Engineer: The target is a DUF2383 domain-containing protein from Verrucomicrobiales: MEIPFDPAAPMYHTAHIHDRCICICNRLLRGELSAVETYTQVIDKYTHSDADEILRQIRKDHSRSANLLSANVRDMSGEPEKNSGAWGLVATVAQGAANLFGPRSAIESLLKGEEADRDDYENALLDENVGPECKELIREDLLPAVLHHVSTLQELVIRNEHES

The starting minibinder has 76 residues: MSTNETPGKWILKNYPELGKDPEARRMIFEAQKEWLREIEDEVPPEYKSRVERVLELEFTDEALDEIMELIRRIVS

In silico complex, binder last:
């Protein structure tokens, strides 16, 4: 049997489990890149706030998570995403709107983003298309960081409640 | 990532007032086009020509309605 001449179009690979894992990890990577962007937006708007150091540390955590996901995609022979994509576009719009109503509103919007990231990681742990190495990365590094961010932002929201 | 949540559906659910703002509607349309480009390799064959057509559209209220409906069918 001869090898077909027709070069495989990407659309012929729709249900492959390995390609699904790469796709899922790249979507998680885009989420982390989006978080870096939205935290940067808030930090730039509210320079010198009491929360400044905390928000900068959380942004650094998201940059680290993006690097871990990028490395994991490369380990699977995938091409890591370089930008936050479609979710980054809407996250920027939503965060920009929230930032106009003061630091509590900005932090609440960041918290919504972290809760979405948490849900995405939890769903990935239940997804049979996600390989065991990727699940271990999520379980040991990525999800614990997001859970910590949720808790930290919840405390910041409470702190800013009393300043209003 | 196994949910049917898309950027445009998510933002309108969580910030419904943005659905009335013309600039936000334009940005939502652009985000949904970018989302379609990101998953184009996974689009079922019956939707491929509609996806190609929608990706060429400029923003109008009708184009936003069309892309939102198309994506809903693809992820269902």
């Amino acid at each position: 049997m001869e090898i077909p001449f027709d070069p495989a179009a990407p659309m012929y690979h729709t249900a492959h489990i390995h390609d699904r894992c790469i796709c899922i990890c790249n979507r998680l990577l885009r989420g982390e890149l989006s978080a870096v962007e939205t935290y940067t937006q808030v930090i730039d708007k509210y320079t010198h706030s009491d929360a400044d150091e905390i928000l900068r540390q959380i942004r650094k955590d998201h940059s680290r998570s993006a690097n871990l996901l990028s490395a994991n995609v490369r380990d699977m022979s995938g091409e890591p995403e370089k930008n936050s994509g479609a979710w980054g576009l809407v996250a920027t719009v939503a965060q920009g709107a929230a930032n106009l109503f003061g630091p509590r509103s900005a932090i609440e919007s960041l918290l919504k983003g972290e809760e979405a990231d948490r849900d995405d990681y939890e769903n990935a742990l239940l997804d049979e298309n996600v390989g065991p190495e990727c699940k271990e990365l999520i379980r040991e590094d990525l999800l614990p960081a997001v859970l910590h961010h949720v808790s930290t932002l919840q405390e910041l929201v409470i702190r800013n409640e009393h300043e209003s | 990532m196994s949910t049917n949540e898309t950027p445009g559906k998510w933002i309108l659910k969580n910030y419904p007032e943005l659905g009335k703002d013309p600039e936000a509607r334009r940005m939502i349309f652009e985000a949904q086009k970018e989302w379609l480009r990101e998953i184009e390799d996974e689009v079922p064959p019956e939707y491929k020509s509609r996806v190609e057509r929608v990706l060429e559209l400029e923003f109008t209220d009708e184009a936003l309605d069309e892309i939102m409906e198309l994506i809903r069918r693809i992820v269902s």

Where do they meet?

Analyst: The binder's first and third helices cover a largely hydrophobic stretch of target helix, including A86, W87, L89, V90, V93 and A94. The target's R30 and S109 supply polar contacts. All structures and binding effects here come from computational prediction, with no laboratory test behind them. Each design is compared with the best so far, the parent sequence.

Engineer: Binder I11 rests on target V90, V93 and A94, while loop residue Y15 touches A94 and hydrogen-bonds to target S109. How does I11H+Y15N fare?

Analyst: It fares far worse in the prediction, with no reliable pose. Histidine probably suits the hydrophobic patch poorly, and asparagine may fall short of S109, but their effects cannot be separated.

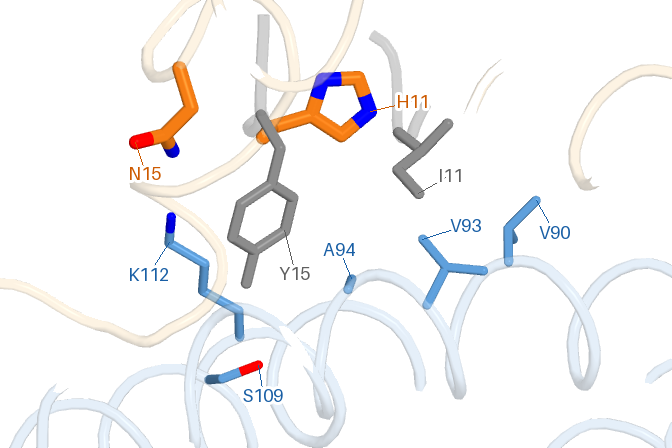
I11H+Y15N near target V90, V93, A94 and S109, with old side chains gray, new ones orange and target residues blue. Only one of the repeated predictions is pictured each time, with dashes for its possible hydrogen bonds; only those that persist from model to model count as bonds in the text.

Engineer: Binder T6 grazes target W87, and E34, in the third helix, lies against target G85, A86 and L89. Does T6M+E34D leave binding unchanged?

Analyst: No, predicted binding goes down, and the placement is uncertain. Aspartate may be too short to cover that surface, or methionine may fit the loop poorly.

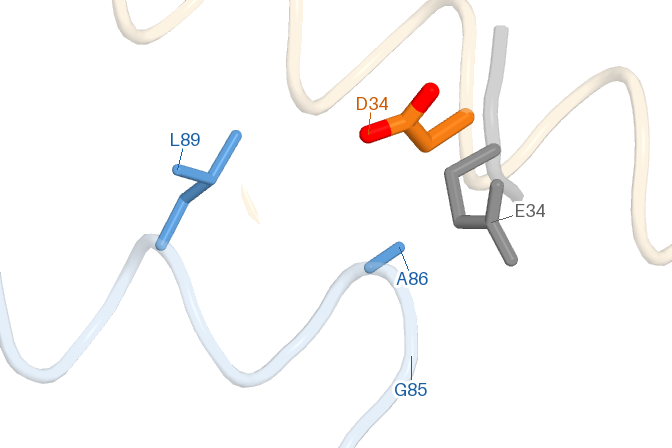
E34D beside target G85, A86 and L89.

Engineer: Binder N14 brushes target K112, while E38 forms a salt bridge with target R30 and a hydrogen bond to the A86 backbone. Following N14A+E38R, how does the binder compare?

Analyst: It is predicted to bind far worse, with no dependable new contacts. The charge reversal is a likely contributor, since arginine would face the positive R30.

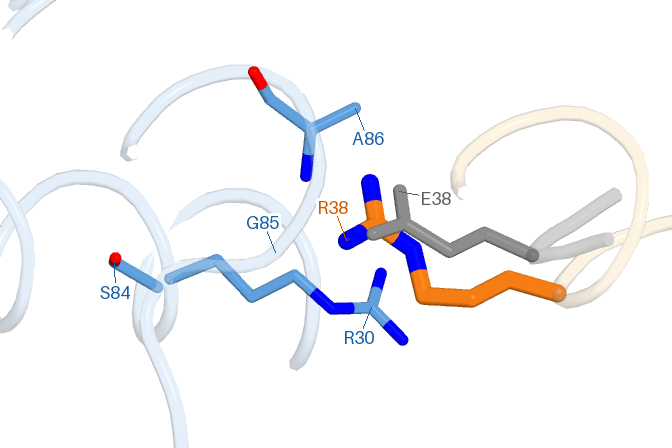
E38R near target R30, G85 and A86.

Engineer: Back to binder I11 on the hydrophobic patch and Y15 at target S109. Which way does affinity move with I11Y+Y15L?

Analyst: Downward, as modelled, without a clear pose. Tyrosine may be too bulky for isoleucine's place, and leucine has no hydroxyl to offer S109.

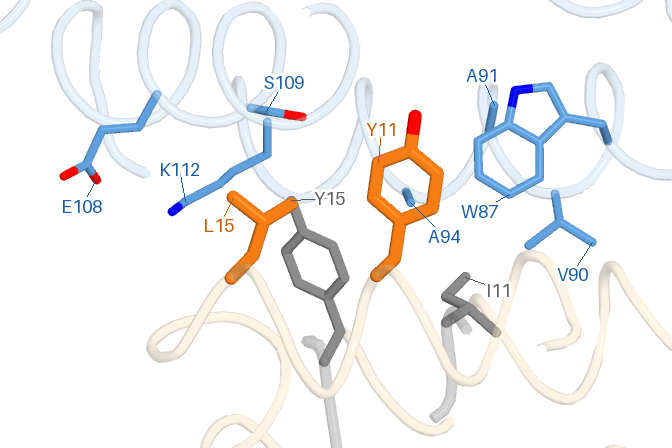
I11Y+Y15L among target V90, A94, S109 and K112.

Engineer: Binder P7, in the first helix, sits against target A86, W87 and V90, and L18, in the second, skims target V93. Were the binder to carry P7M+L18V, how would it fare?

Analyst: Likely far worse, and the prediction cannot place it securely. A long, flexible methionine may not fit where the compact proline ring sits.

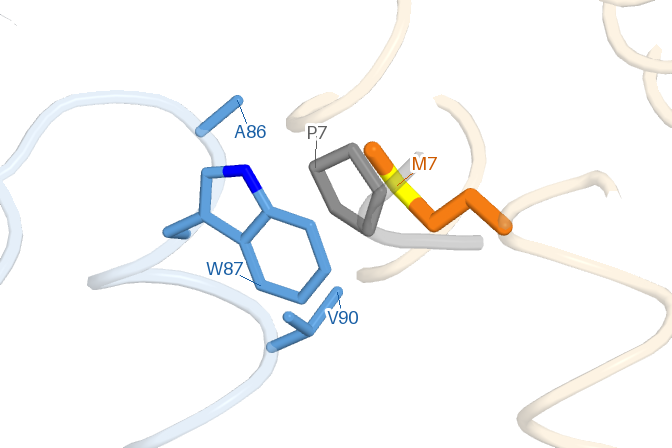
P7M with target A86, W87 and V90.

Engineer: At those same contacts, how does P7V+L18T fare?

Analyst: Far worse by computation, again with no settled pose. Valine is small, so proline's particular shape or rigidity may matter, though the polar threonine could also be responsible.

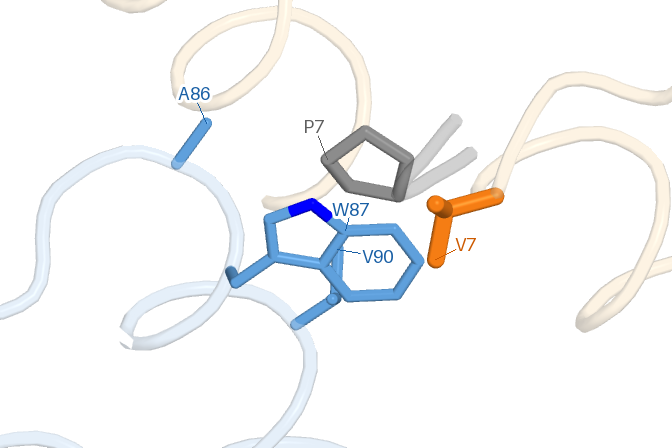
P7V beside target A86, W87 and V90.

Engineer: Binder T6 lightly touches target W87, and E40, in the third helix, has no lasting target contact. Does T6S+E40D leave binding unchanged?

Analyst: No, predicted binding goes up, and both substitutions enter the parent sequence. S6 still only grazes W87 and D40 finds no steady partner, so the contacts do not explain the gain.

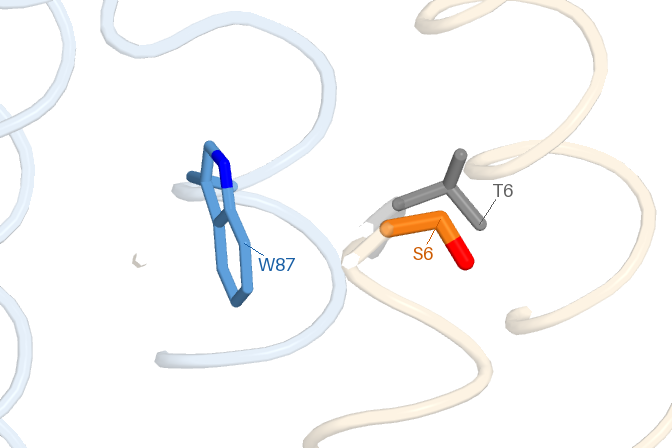
T6S next to target W87.

Engineer: Neither N4, in a binder loop, nor E56, in its fourth helix, consistently touches the target. Following N4M+E56A, how does binding compare?

Analyst: It is predicted to be better, and this becomes the parent sequence. M4 lies against target R27, A56 has no steady contact, and binder E42 gains a salt bridge with target R20. Methionine may help by covering the hydrocarbon part of the arginine, although neither substitution appears alone.

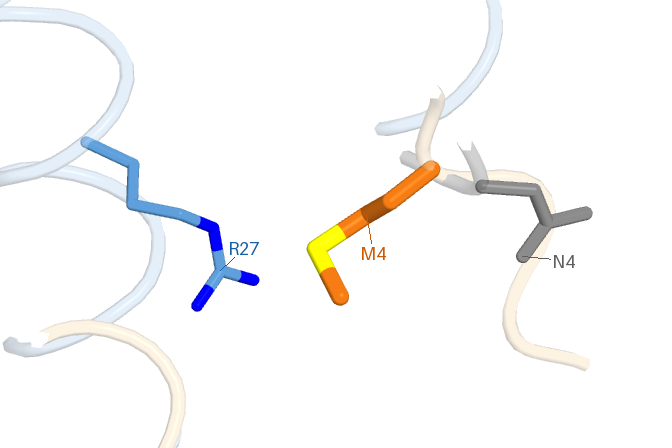
N4M next to target R27.

Engineer: In the binder's third helix, A31 meets target L89 and E38 pairs with target R30. Which direction does affinity move with A31V+E38K?

Analyst: Sharply downward in the prediction, leaving no trustworthy pose. Lysine probably repels R30, and valine could crowd L89 or weaken the helix.

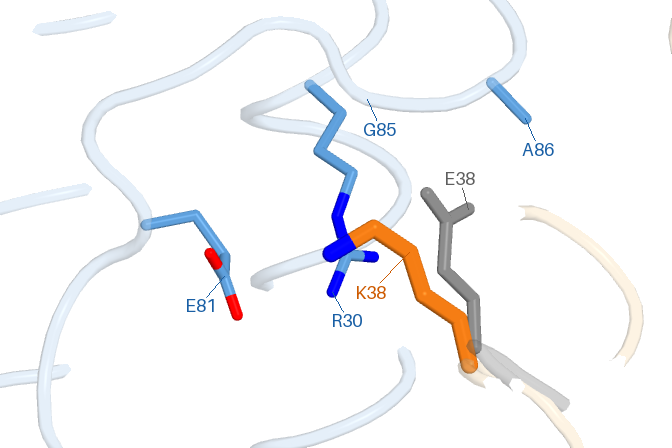
E38K near target R30, G85 and A86.

Engineer: Binder L18 now rests on target A94, with A31 still on target L89. Were the binder to carry L18K+A31G, how would it fare?

Analyst: Far worse is the expectation, with its position unresolved. Lysine brings charge to a hydrophobic surface, while glycine removes a packing methyl and tends to loosen helices. Either could hurt.

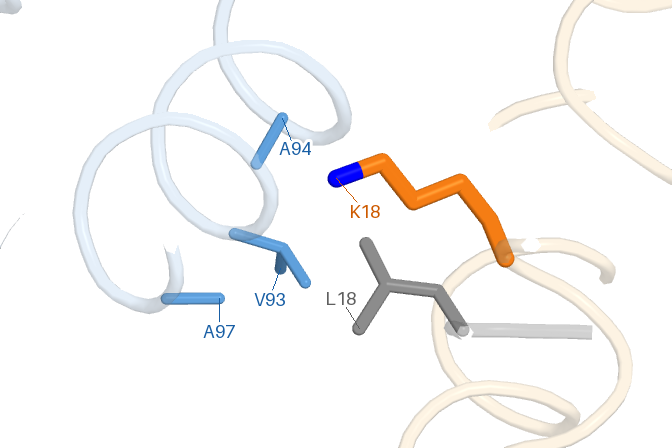
L18K beside target V93, A94 and A97.

Engineer: Binder N14 now contacts target K112, including through a backbone hydrogen bond, and E38 still holds target R30 and A86. How does N14Q+E38D fare?

Analyst: It fares far worse as modelled, with no convincing pose. Aspartate keeps the negative charge, so glutamate's reach may matter too, though the longer glutamine may share the blame.

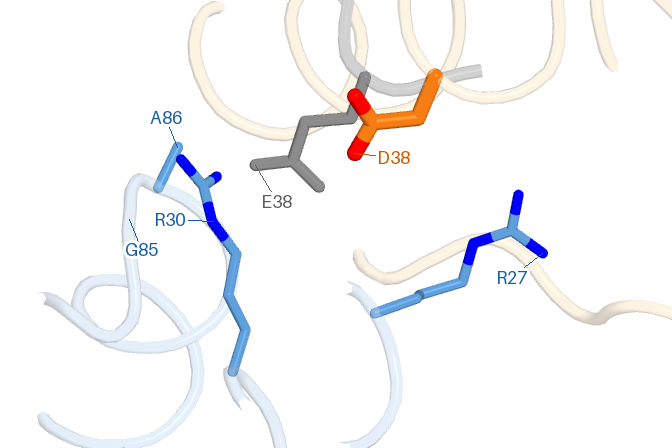
E38D among target R27, R30, G85 and A86.

Engineer: Binder loop residue T3 just reaches target N123, and N14 sits on target K112. Does T3F+N14L leave binding unchanged?

Analyst: No, computed binding drops steeply, and no new contacts can be trusted. Both substitutions put hydrophobic groups beside polar target residues, which may be a poor match.

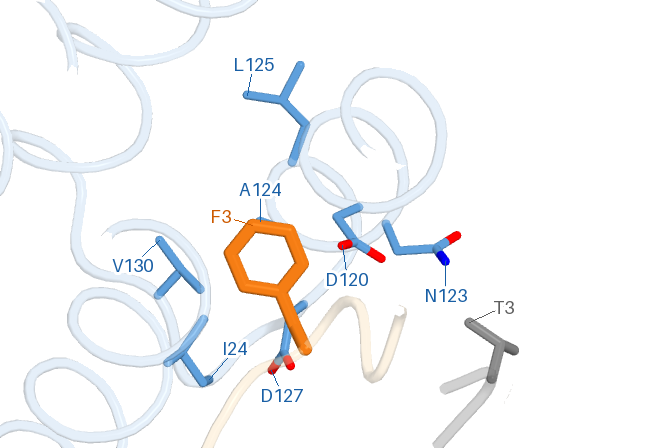
T3F near target D120, N123 and D127.

Engineer: Binder P7 nestles against target A86, W87 and V90, while D41, in the third helix, brushes target C23. Following P7H+D41N, how does the binder compare?

Analyst: It is predicted to bind far worse, without a defined pose. Histidine is larger and more polar than proline, which fits a preference for the compact ring, but the effect of D41N is unknown.

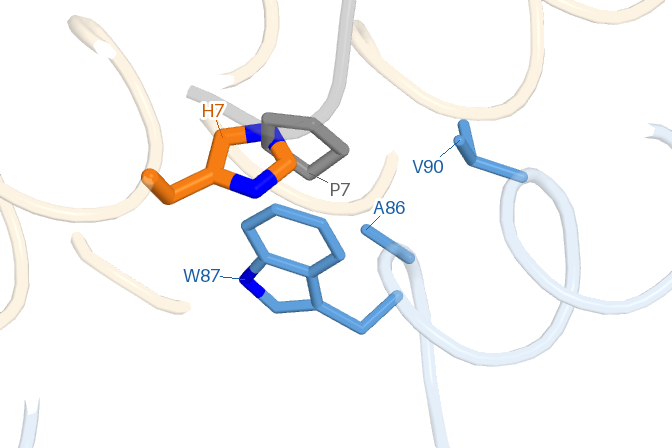
P7H with target A86, W87 and V90.

Engineer: Binder W10, in the first helix, spans target W87, V90, K112 and A116, and D41 remains at the edge of target C23. Which way does affinity move with W10Y+D41T?

Analyst: Strongly upward in the prediction, and both join the parent sequence. Y10 keeps those partners and adds target G113, hydrogen-bonding to its backbone, while T41 only grazes C23. Nearby, binder I11 gains target L89 and binder L18 gains V93, whereas binder P7 loses V90, and I11 and Y15 lose A94. The slimmer ring and its hydroxyl plausibly let the helix seat better, though threonine may contribute.

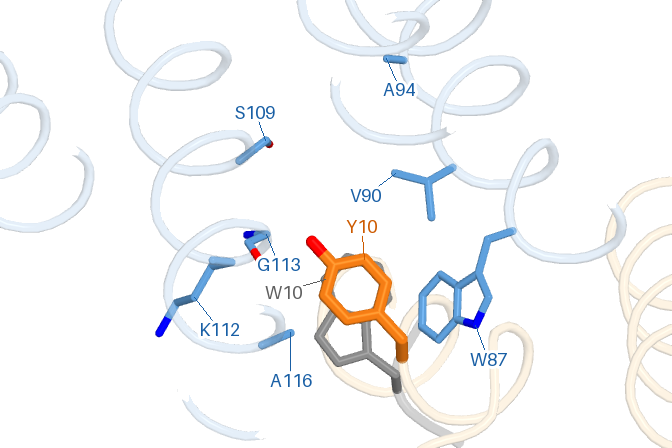
W10Y among target W87, V90, K112, G113 and A116.

Engineer: Binder Y10 and E38 hydrogen-bond to the target backbone at G113 and A86, and E38 also pairs with target R30. Were the binder to carry Y10I+E38M, how would it fare?

Analyst: Likely far worse, with no reliable pose predicted. Neither new side chain can supply those hydrogen bonds or the salt bridge, which probably accounts for the loss.

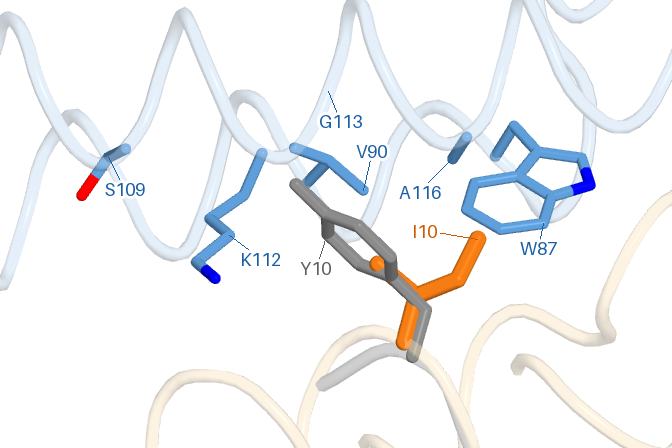
Y10I near target W87, K112, G113 and A116.

Engineer: Binder S6 skims target W87, and W35, in the third helix, leans on target A86. How does S6P+W35A fare?

Analyst: Far worse by prediction, with the placement in doubt. Alanine may leave a gap over A86, and proline may constrain the loop unfavorably.

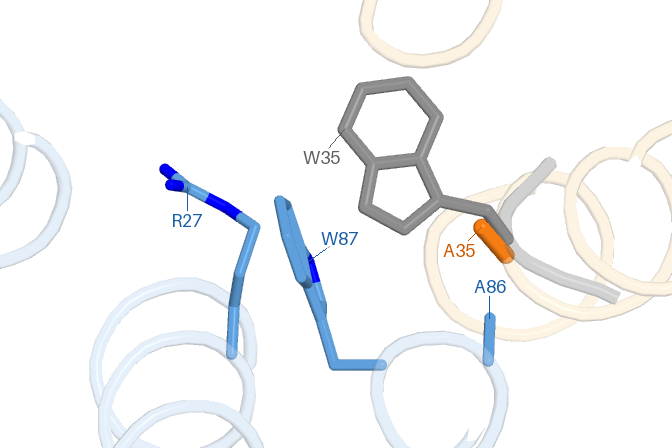
W35A beside target R27, A86 and W87.

Engineer: Which design is best overall?

Analyst: The one carrying N4M+T6S+W10Y+E40D+D41T+E56A, which has a confidently modelled interface and is predicted to bind far better than the start: MSTMESPGKYILKNYPELGKDPEARRMIFEAQKEWLREIDTEVPPEYKSRVERVLALEFTDEALDEIMELIRRIVS

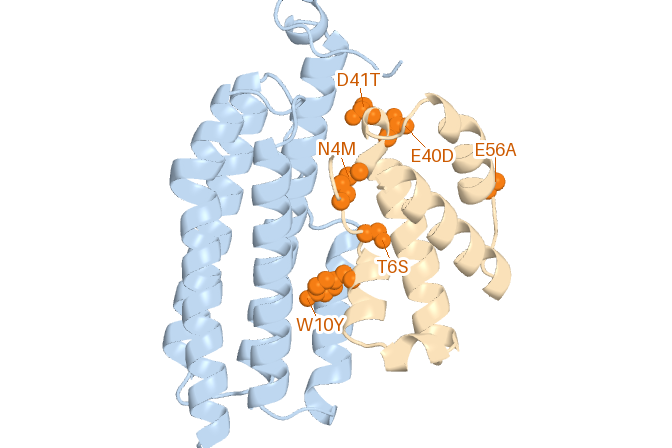
The final complex, with the target pale blue, the binder pale orange and side chains that differ from the start as orange spheres.

Engineer: What does this target want from a binder?

Analyst: The predictions favor a closely fitted hydrophobic center. Binder P7 sits on target A86 and W87, and binder I11, L18, M27 and A31 cover target L89, V90, T92 and V93. Binder E34 and W35 close over A86.

Around that center, they favor polar groups with suitable reach: tyrosine at binder position 10 for the target's G113 backbone, tyrosine at 15 for S109, and glutamate at 38 for R30 and the A86 backbone. At the rim, binder T3 hydrogen-bonds to target N123 and binder N14 meets K112. Target R27 takes both packing from binder M4 and, in the final design, the salt bridge from E42.

The predictions disfavor designs that reverse, remove or shorten the acidic side chain at 38, replace P7, put polar residues at 11 or 18, or strip the aromatic rings at 10 or 35. Because every substitution comes paired with another, these preferences for individual positions remain inferences.